User: The target is a Rap1a immunity protein domain-containing protein from Saccharospirillum salsuginis. Its site mixes oily and aromatic helical surfaces with loops bearing polar groups, so a binder has to cover the former without stranding the latter away from water.

The target sequence is: MSCTFKSIGFATAMLVCCTAFGKASNYRWHISGNELLEICESNSVSCYFFAMGGFETYSLLKGTGQATTDLEVCMPPEATGHQIADIVTAYLKRIPADRHRPAALLSMYALSEAFPCGYE

The starting minibinder, 67 residues long, is: MSEMDMSPEEAKEELIEMFDLLIEGAKQVLDVLLEEFGIDENSPEVRGVMAMIGTLSENREEVENEN

Co-folded model of the target and the binder:
Amino acid sequence: MSCTFKSIGFATAMLVCCTAFGKASNYRWHISGNELLEICESNSVSCYFFAMGGFETYSLLKGTGQATTDLEVCMPPEATGHQIADIVTAYLKRIPADRHRPAALLSMYALSEAFPCGYE
Amino acid sequence: MSEMDMSPEEAKEELIEMFDLLIEGAKQVLDVLLEEFGIDENSPEVRGVMAMIGTLSENREEVENEN
Repeated sequence: MSCTFKSIGFATAMLVCCTAFGKASNYRWHISGNELLEICESNSVSCYFFAMGGFETYSLLKGTGQATTDLEVCMPPEATGHQIADIVTAYLKRIPADRHRPAALLSMYALSEAFPCGYE
Repeated sequence: MSEMDMSPEEAKEELIEMFDLLIEGAKQVLDVLLEEFGIDENSPEVRGVMAMIGTLSENREEVENEN
């Protein structure tokens, strides 16, 4: 989109428009580990789908070699959704001091702990 | 005992909720990786993830419109 149409009257509007579109969307909400724990304790299917949305995104970005993260997750193909929900639930229960952090990050930490790639 | 005895409308709403949670998790991991792990927001990889999220959102809309 060109920012030079009707040069004088639109400069301010274009700056607001560009900044509005430049922000990464906050999809709805910043669910924390506290909220995820409530979800995981009440609906393990919902817990599983949230964690898998994060895991698939991480796997795509990690697999490109662009990310410089310490998180390594080697998910067994036999792992069940119920098992994954249990892993996330147990992890969240162990970390009450950090549960305010982003839920997706905490779910990735839970999976990294449970399914390390080094088998050690 | 799951929600297998739900009406067609209830089953549709449950599937929509599962898509919403999948999308929410994907977006939040992307944000964390951008902010805490220093990946390049302008990289083709990030654009690819954004496209994946868009496809999931389209699939969610398809479920909402027909099932």

How does it sit on the site?

Reply: Its first helix lays Met18, Leu21, Leu22, Val29 and Leu33 across target Phe49, Phe50, Tyr58 and their neighbours, while its second covers target Leu60 and Leu61. All structures and binding outcomes here are computed rather than measured.

User: Is the p.Gln28Glu variant an improvement over the starting design?

Reply: No, it is predicted to be a step backward. Binder Gln28 hydrogen-bonds to the backbone of target Ile31, Ala103 and Ala104. Glutamate has a similar shape but is charged and cannot donate hydrogen bonds, which may suit this spot poorly. The variant has no reliable placement to confirm that.

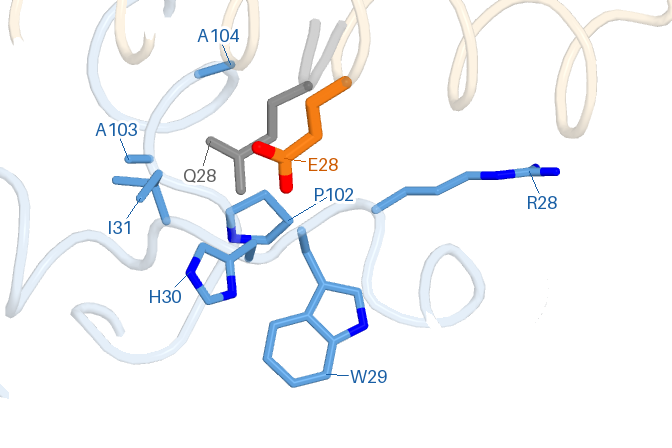
The p.Gln28Glu site, with the old side chain gray, the new one orange and target residues, including Ile31, Ala103 and Ala104, blue. Each close-up shows one of several predicted models, with close polar atoms joined by dashes; a bond that most other predictions lack is treated as absent in the text.

User: After the p.Leu21Phe mutation, does binding go down?

Reply: No, predicted binding goes up sharply instead. Binder Leu21 rests against target Ser46 and Phe50; phenylalanine keeps both and also reaches target Ile39. The larger ring probably fills this hydrophobic patch more completely. This variant becomes the current lead.

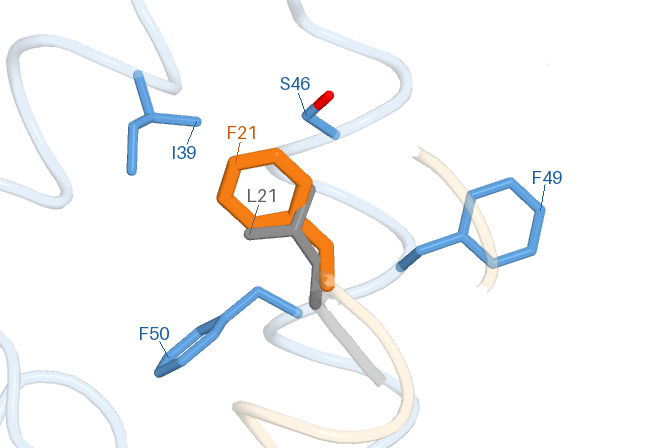
The p.Leu21Phe mutation beside target Ile39, Ser46, Phe49 and Phe50.

User: Is the interaction likely to be reinforced by p.Gln28Trp with p.Phe37Ile?

Reply: No, it is expected to be badly undermined. In the current lead, binder Gln28 bonds to the backbone of target Ile31 and Ala104, and binder Phe37 lies against target Thr69. The variant cannot be placed with confidence. Replacing the amide with a bulky ring is a plausible cause, but this pair does not separate the two mutations.

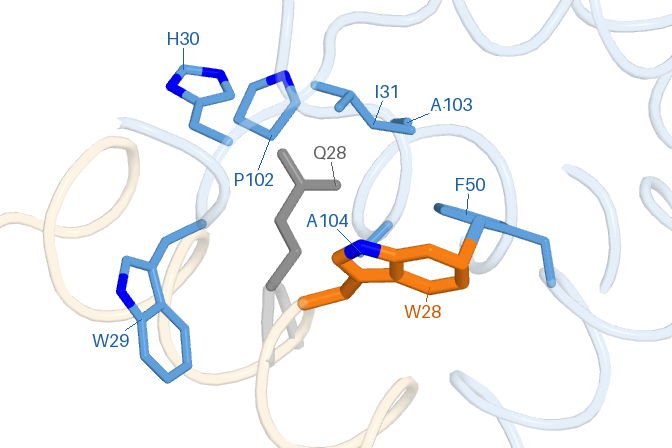
The p.Gln28Trp mutation among target Trp29, His30, Ile31 and Ala104.

User: Does p.Glu36Val confer improved recognition of the target?

Reply: No, modelled recognition worsens greatly. Binder Glu36 only grazes target Leu105, and valine makes no consistent contact. So small a change in contacts does not explain the loss.

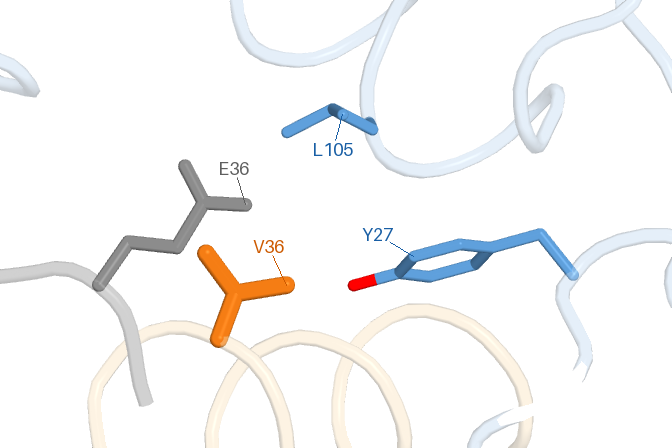
The p.Glu36Val mutation with target Tyr27 and Leu105.

User: Is p.Val29Arg an improvement over the current lead?

Reply: No, the prediction is a large step backward. Binder Val29 nestles among target Gly54, Thr57, Tyr58 and Ala104. With arginine, no dependable bound arrangement emerges; a long, charged side chain probably cannot fit this close, largely nonpolar space.

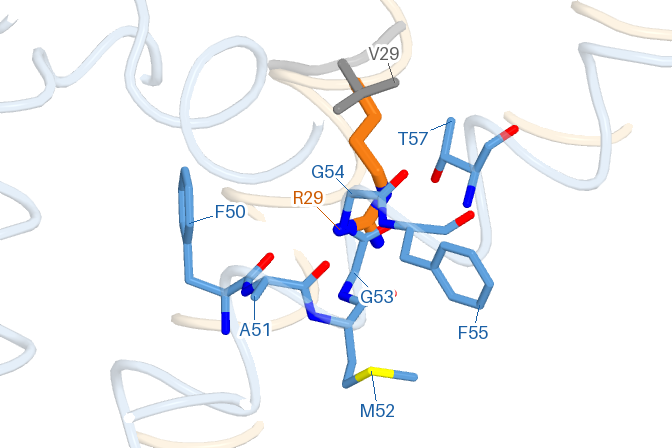
The p.Val29Arg variant laid onto the earlier design's pose, near target Phe50, Gly53, Gly54 and Thr57.

User: Does binding drop after p.Asp31Phe?

Reply: Yes, computed binding drops steeply. Binder Asp31 brushes target His30, whereas phenylalanine finds no lasting partner, and binder Gln28 loses its contact with target Pro102. The ring may be left exposed while unsettling its neighbours.

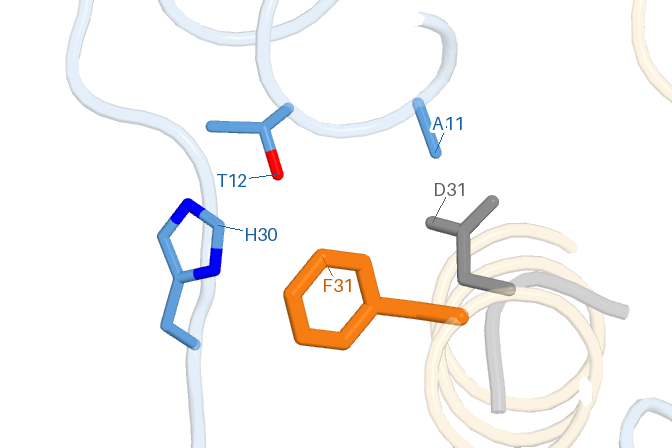
The p.Asp31Phe mutation with target Ala11, Thr12 and His30.

User: Are p.Leu22Met and p.Glu24Lys together likely to reinforce the interaction?

Reply: No, they are predicted to undermine it. At binder position 22, methionine keeps target Phe49 but loses Gly53. At binder position 24, lysine keeps target Phe50 but loses Trp29. Packing thins at both places, and either could be responsible.

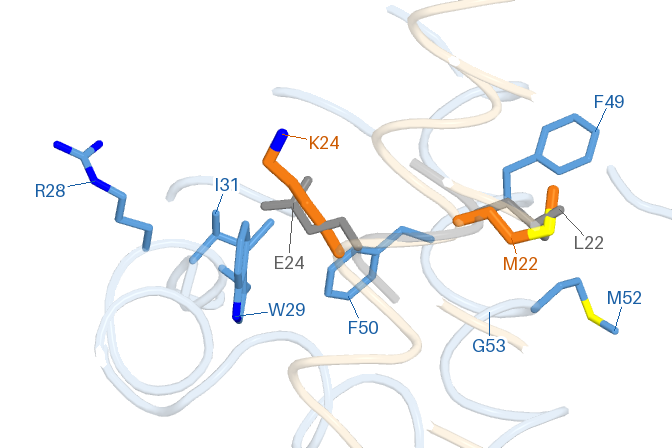
The p.Leu22Met and p.Glu24Lys mutations beside target Trp29, Phe49, Phe50 and Gly53.

User: Does p.Glu24Leu with p.Glu35Val confer improved recognition?

Reply: Yes, predicted recognition improves greatly. Binder Leu24 keeps target Phe50 and trades Trp29 for Ile31, plausibly suiting these oily neighbours better than a carboxylate does. Binder Val35 skims target Ala24 and Tyr27, where glutamate had no regular contact.

Nearby, the backbone of binder Ala26 gains a hydrogen bond to target Thr57, and binder Val29 reaches target Met108. Binder Gln28 leaves target Pro102 and Ala104 and bonds to the backbone of target Trp29. Neither mutation can take sole credit, and both join Phe21 in the current lead.

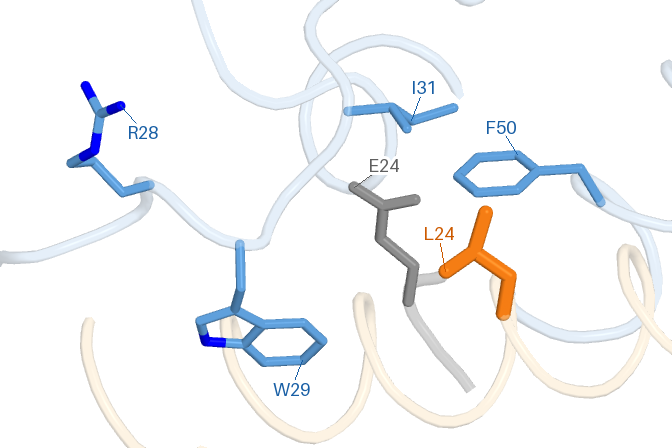
The p.Glu24Leu mutation beside target Arg28, Trp29, Ile31 and Phe50.

User: Is the variant with p.Leu22Tyr and p.Val46Ser an improvement on that?

Reply: No, it is a predicted step backward. Binder Tyr22 retains leucine's contacts with target Phe49, Met52 and Gly53 and adds a hydrogen bond to target Glu56. However, binder Ser46 scarcely reaches target Leu61, which valine packed against, and the Ala26 bond to target Thr57 disappears. An added hydrogen bond need not pay for losses elsewhere.

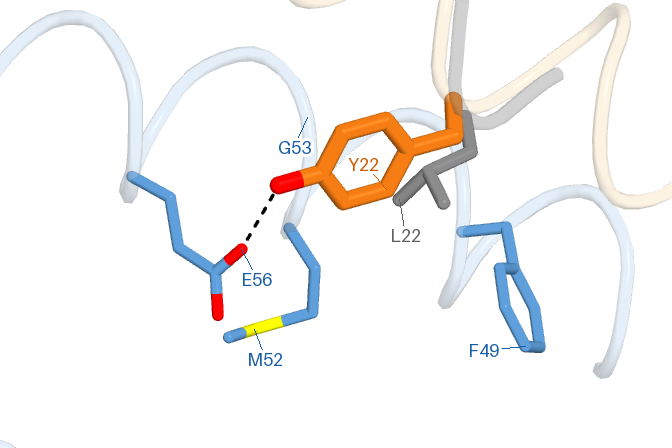
The p.Leu22Tyr mutation with target Phe49, Met52, Gly53 and Glu56.

User: After p.Gly25Ser and p.Leu30Phe, does binding go down?

Reply: Yes, it is predicted to fall a long way. Binder Gly25 lightly touches target Phe50, Gly53 and Gly54, and binder Leu30 grazes target Thr57 and Leu61. The variant has no trustworthy placement. Both mutations add bulk, so either might hold the helices apart.

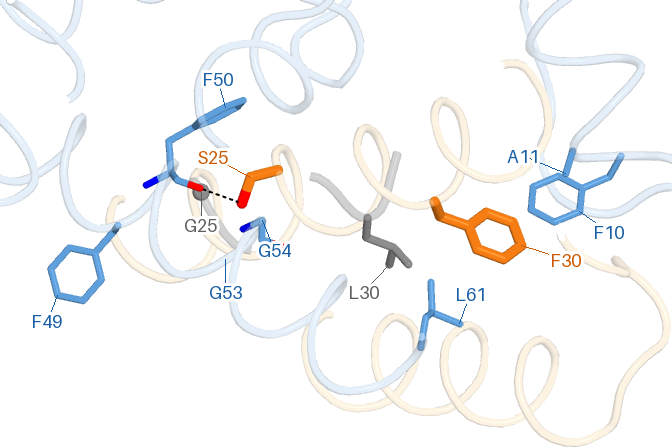
The p.Gly25Ser and p.Leu30Phe mutations near target Phe50, Gly53, Gly54 and Leu61.

User: Is the interaction likely to be reinforced by p.Asp31Glu with p.Glu45Lys?

Reply: No, the modelled interaction is weakened. In the current lead, binder Asp31 hydrogen-bonds to target His30, which the longer glutamate only brushes. Binder Lys45 keeps target Thr64 but loses glutamate's contact with target Leu61. Either loss could matter; the first suggests that keeping a charge does not guarantee keeping a bond.

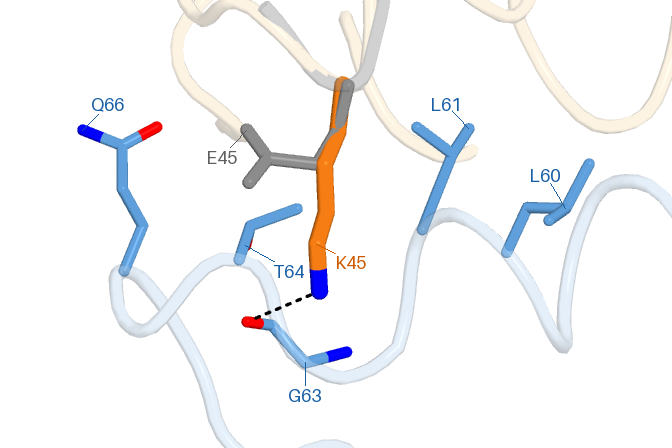
The p.Glu45Lys mutation near target Leu60, Leu61, Thr64 and Gln66.

User: Does p.Gln28Glu improve recognition when made in the current lead?

Reply: No, computed recognition worsens greatly. Binder Gln28 bonds to the backbone of target Trp29 and Ile31, while glutamate bonds to that of His30 and Ile31. Binder Val32 also loses target Tyr27, and binder Phe37 loses target Thr68. Glutamate still finds partners, so the cost may lie in partly burying a charge and giving up the amide donor.

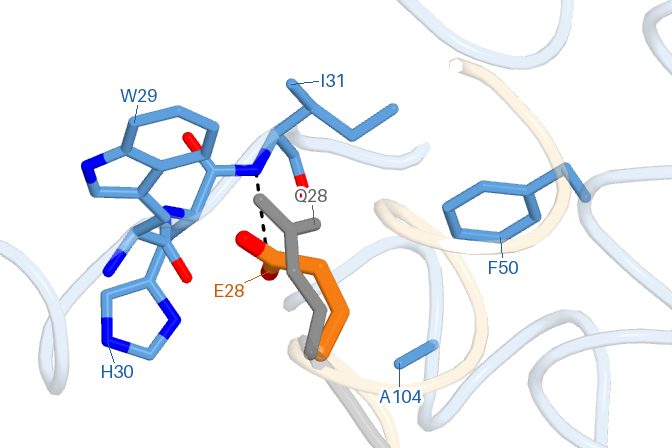
The p.Gln28Glu mutation among target Trp29, His30, Ile31 and Phe50.

User: Is p.Gln28Trp on its own an improvement?

Reply: No, it is predicted to be a major step backward, with no convincing bound arrangement. Tryptophan probably can neither fit against the target loop nor reproduce glutamine's bonds to the Trp29 and Ile31 backbone. Here the loss needs no second mutation.

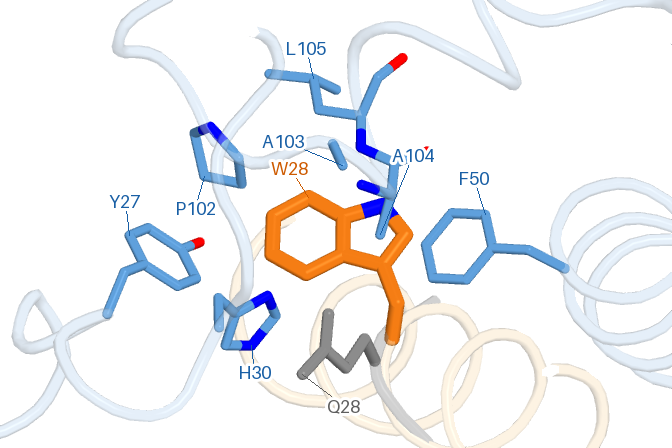
The p.Gln28Trp variant laid onto the earlier design's pose, near target His30, Phe50, Pro102 and Ala104.

User: Does binding fall with p.Glu36Arg and p.Asp40Asn?

Reply: Yes, predicted binding falls sharply. In the current lead, binder Glu36 hydrogen-bonds to target Tyr27. Arginine lies against target Pro102 instead, and binder Val32 loses Tyr27 too. Binder residue 40 just grazes target Gln66 either way, so the contacts point toward the charge reversal without proving it responsible.

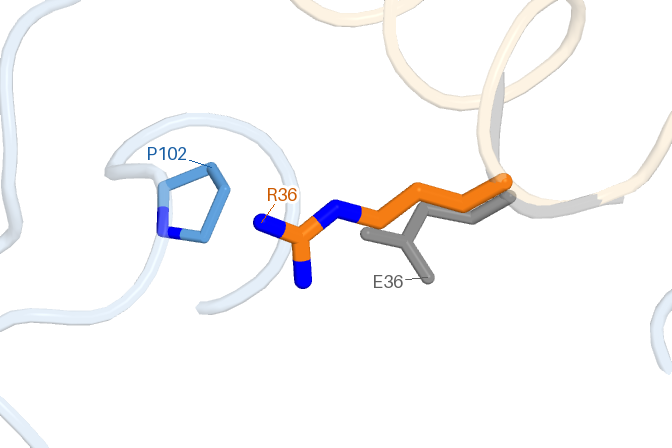
The p.Glu36Arg mutation near target Pro102, with the old binder laid onto the new pose.

User: Is p.Leu22Arg likely to reinforce the interaction?

Reply: No, it is expected to undermine it severely. Binder Arg22 keeps target Phe49 and forms a salt bridge with target Glu56, but gives up leucine's packing against target Met52 and Gly53. Binder Val29 also loses target Met108. The charge pair apparently cannot replace that snug nonpolar fit.

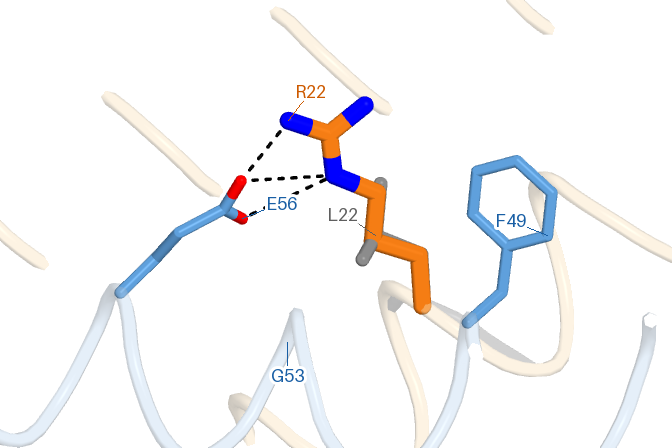
The p.Leu22Arg mutation near target Phe49, Gly53 and Glu56, with the old binder laid onto the new pose.

User: Does p.Gly25Met confer improved recognition?

Reply: No, predicted recognition is far poorer, and the binder cannot be placed reliably. Binder Gly25 faces target Phe50, Gly53 and Gly54. Opposing glycines let helices approach closely, so there is probably no room for methionine.

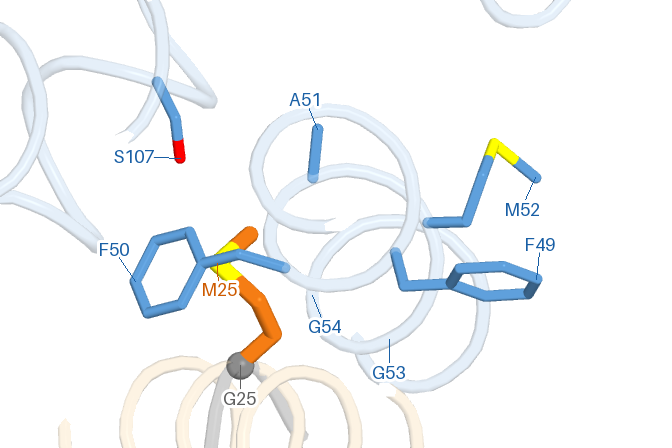
The p.Gly25Met variant laid onto the earlier design's pose, near target Phe50, Gly53 and Gly54.

User: Is the variant with p.Glu17Tyr and p.Val32Ile an improvement?

Reply: No, it is computed to be a large step backward. Binder Glu17 skims target Asn43 and Ser46, and tyrosine skims only Ser46. Binder Ile32 keeps target Leu105 but exchanges Tyr27 for Ala104, while the Ala26 bond to target Thr57 is lost. The extra carbon may nudge the helix, though the tyrosine could contribute too.

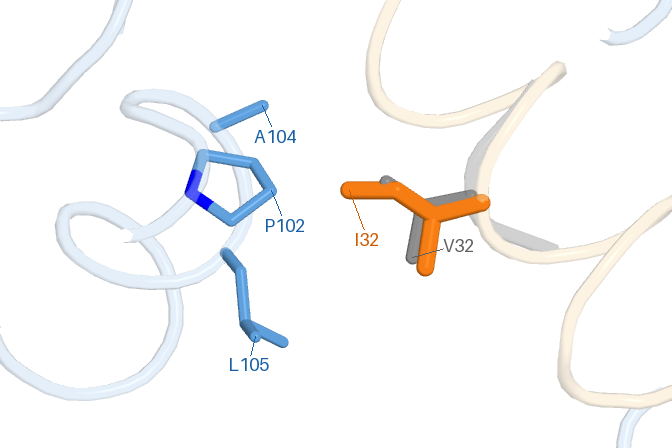
The p.Val32Ile mutation near target Pro102, Ala104 and Leu105, with the old binder laid onto the new pose.

User: After p.Leu24Ile, does binding go down?

Reply: Yes, modelled binding goes down steeply. Binder Ile24 keeps target Phe50 but meets Trp29 instead of Ile31. The binder shifts, its Ala26 losing both the contact with target Gly53 and the bond to Thr57. Both side chains are oily and equal in size, so isoleucine's branching nearer the backbone is the likely difficulty.

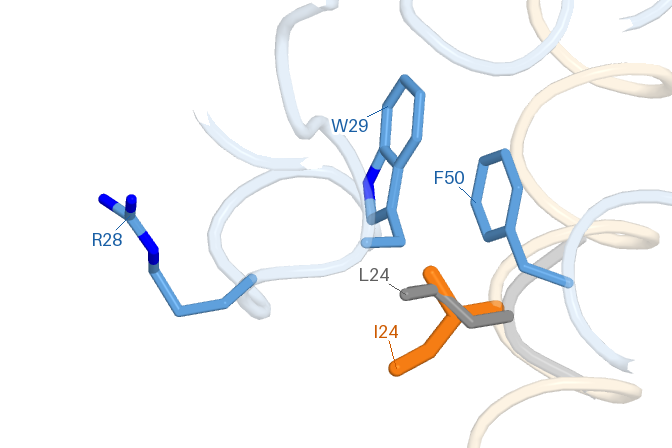
The p.Leu24Ile mutation near target Arg28, Trp29 and Phe50, with the old binder laid onto the new pose.

User: Which design comes out best overall?

Reply: The one carrying p.Leu21Phe, p.Glu24Leu and p.Glu35Val. It is predicted to bind far better than the start, with a confidently modelled interface.

Its sequence is: MSEMDMSPEEAKEELIEMFDFLILGAKQVLDVLLVEFGIDENSPEVRGVMAMIGTLSENREEVENEN

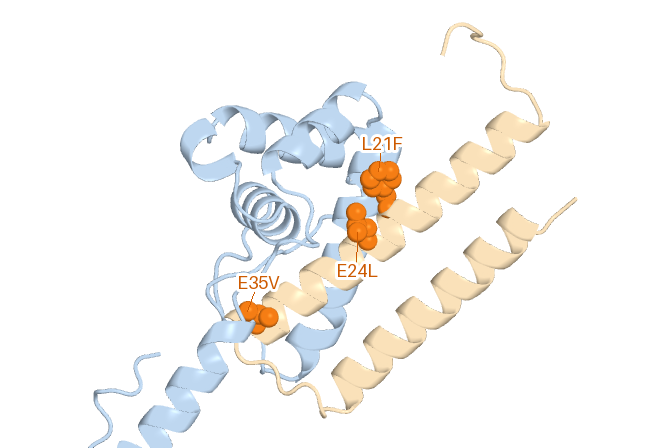
The whole final complex, with the target pale blue, the binder pale orange and the side chains that differ from the start as orange spheres.

User: What does this target want from a binder?

Reply: The predictions favor a closely fitted hydrophobic face on the first helix. Around target Phe49 and Phe50, that means an aromatic ring at binder position 21 and leucines at 22 and 24. Opposite target Gly53 and Gly54, it means tiny Gly25 and compact Val29. Binder Val35 belongs to the best design, but its own contribution is unresolved.

They also favor a few precisely placed polar groups: binder Gln28 as a neutral amide against the target's loop backbone, Asp31 beside target His30, and Glu36 beside target Tyr27. On the second helix, binder Val46, Val49 and Met52 cover target Leu60 and Leu61, though no variant tests them individually.

They disfavor bulk at binder position 25, arginine at 22 or 29, an acid or large ring at 28, isoleucine at 24, and the oily replacements tried at 31 and 36. Even a new hydrogen bond or salt bridge to target Glu56 brings no predicted gain in variants that also lose packing.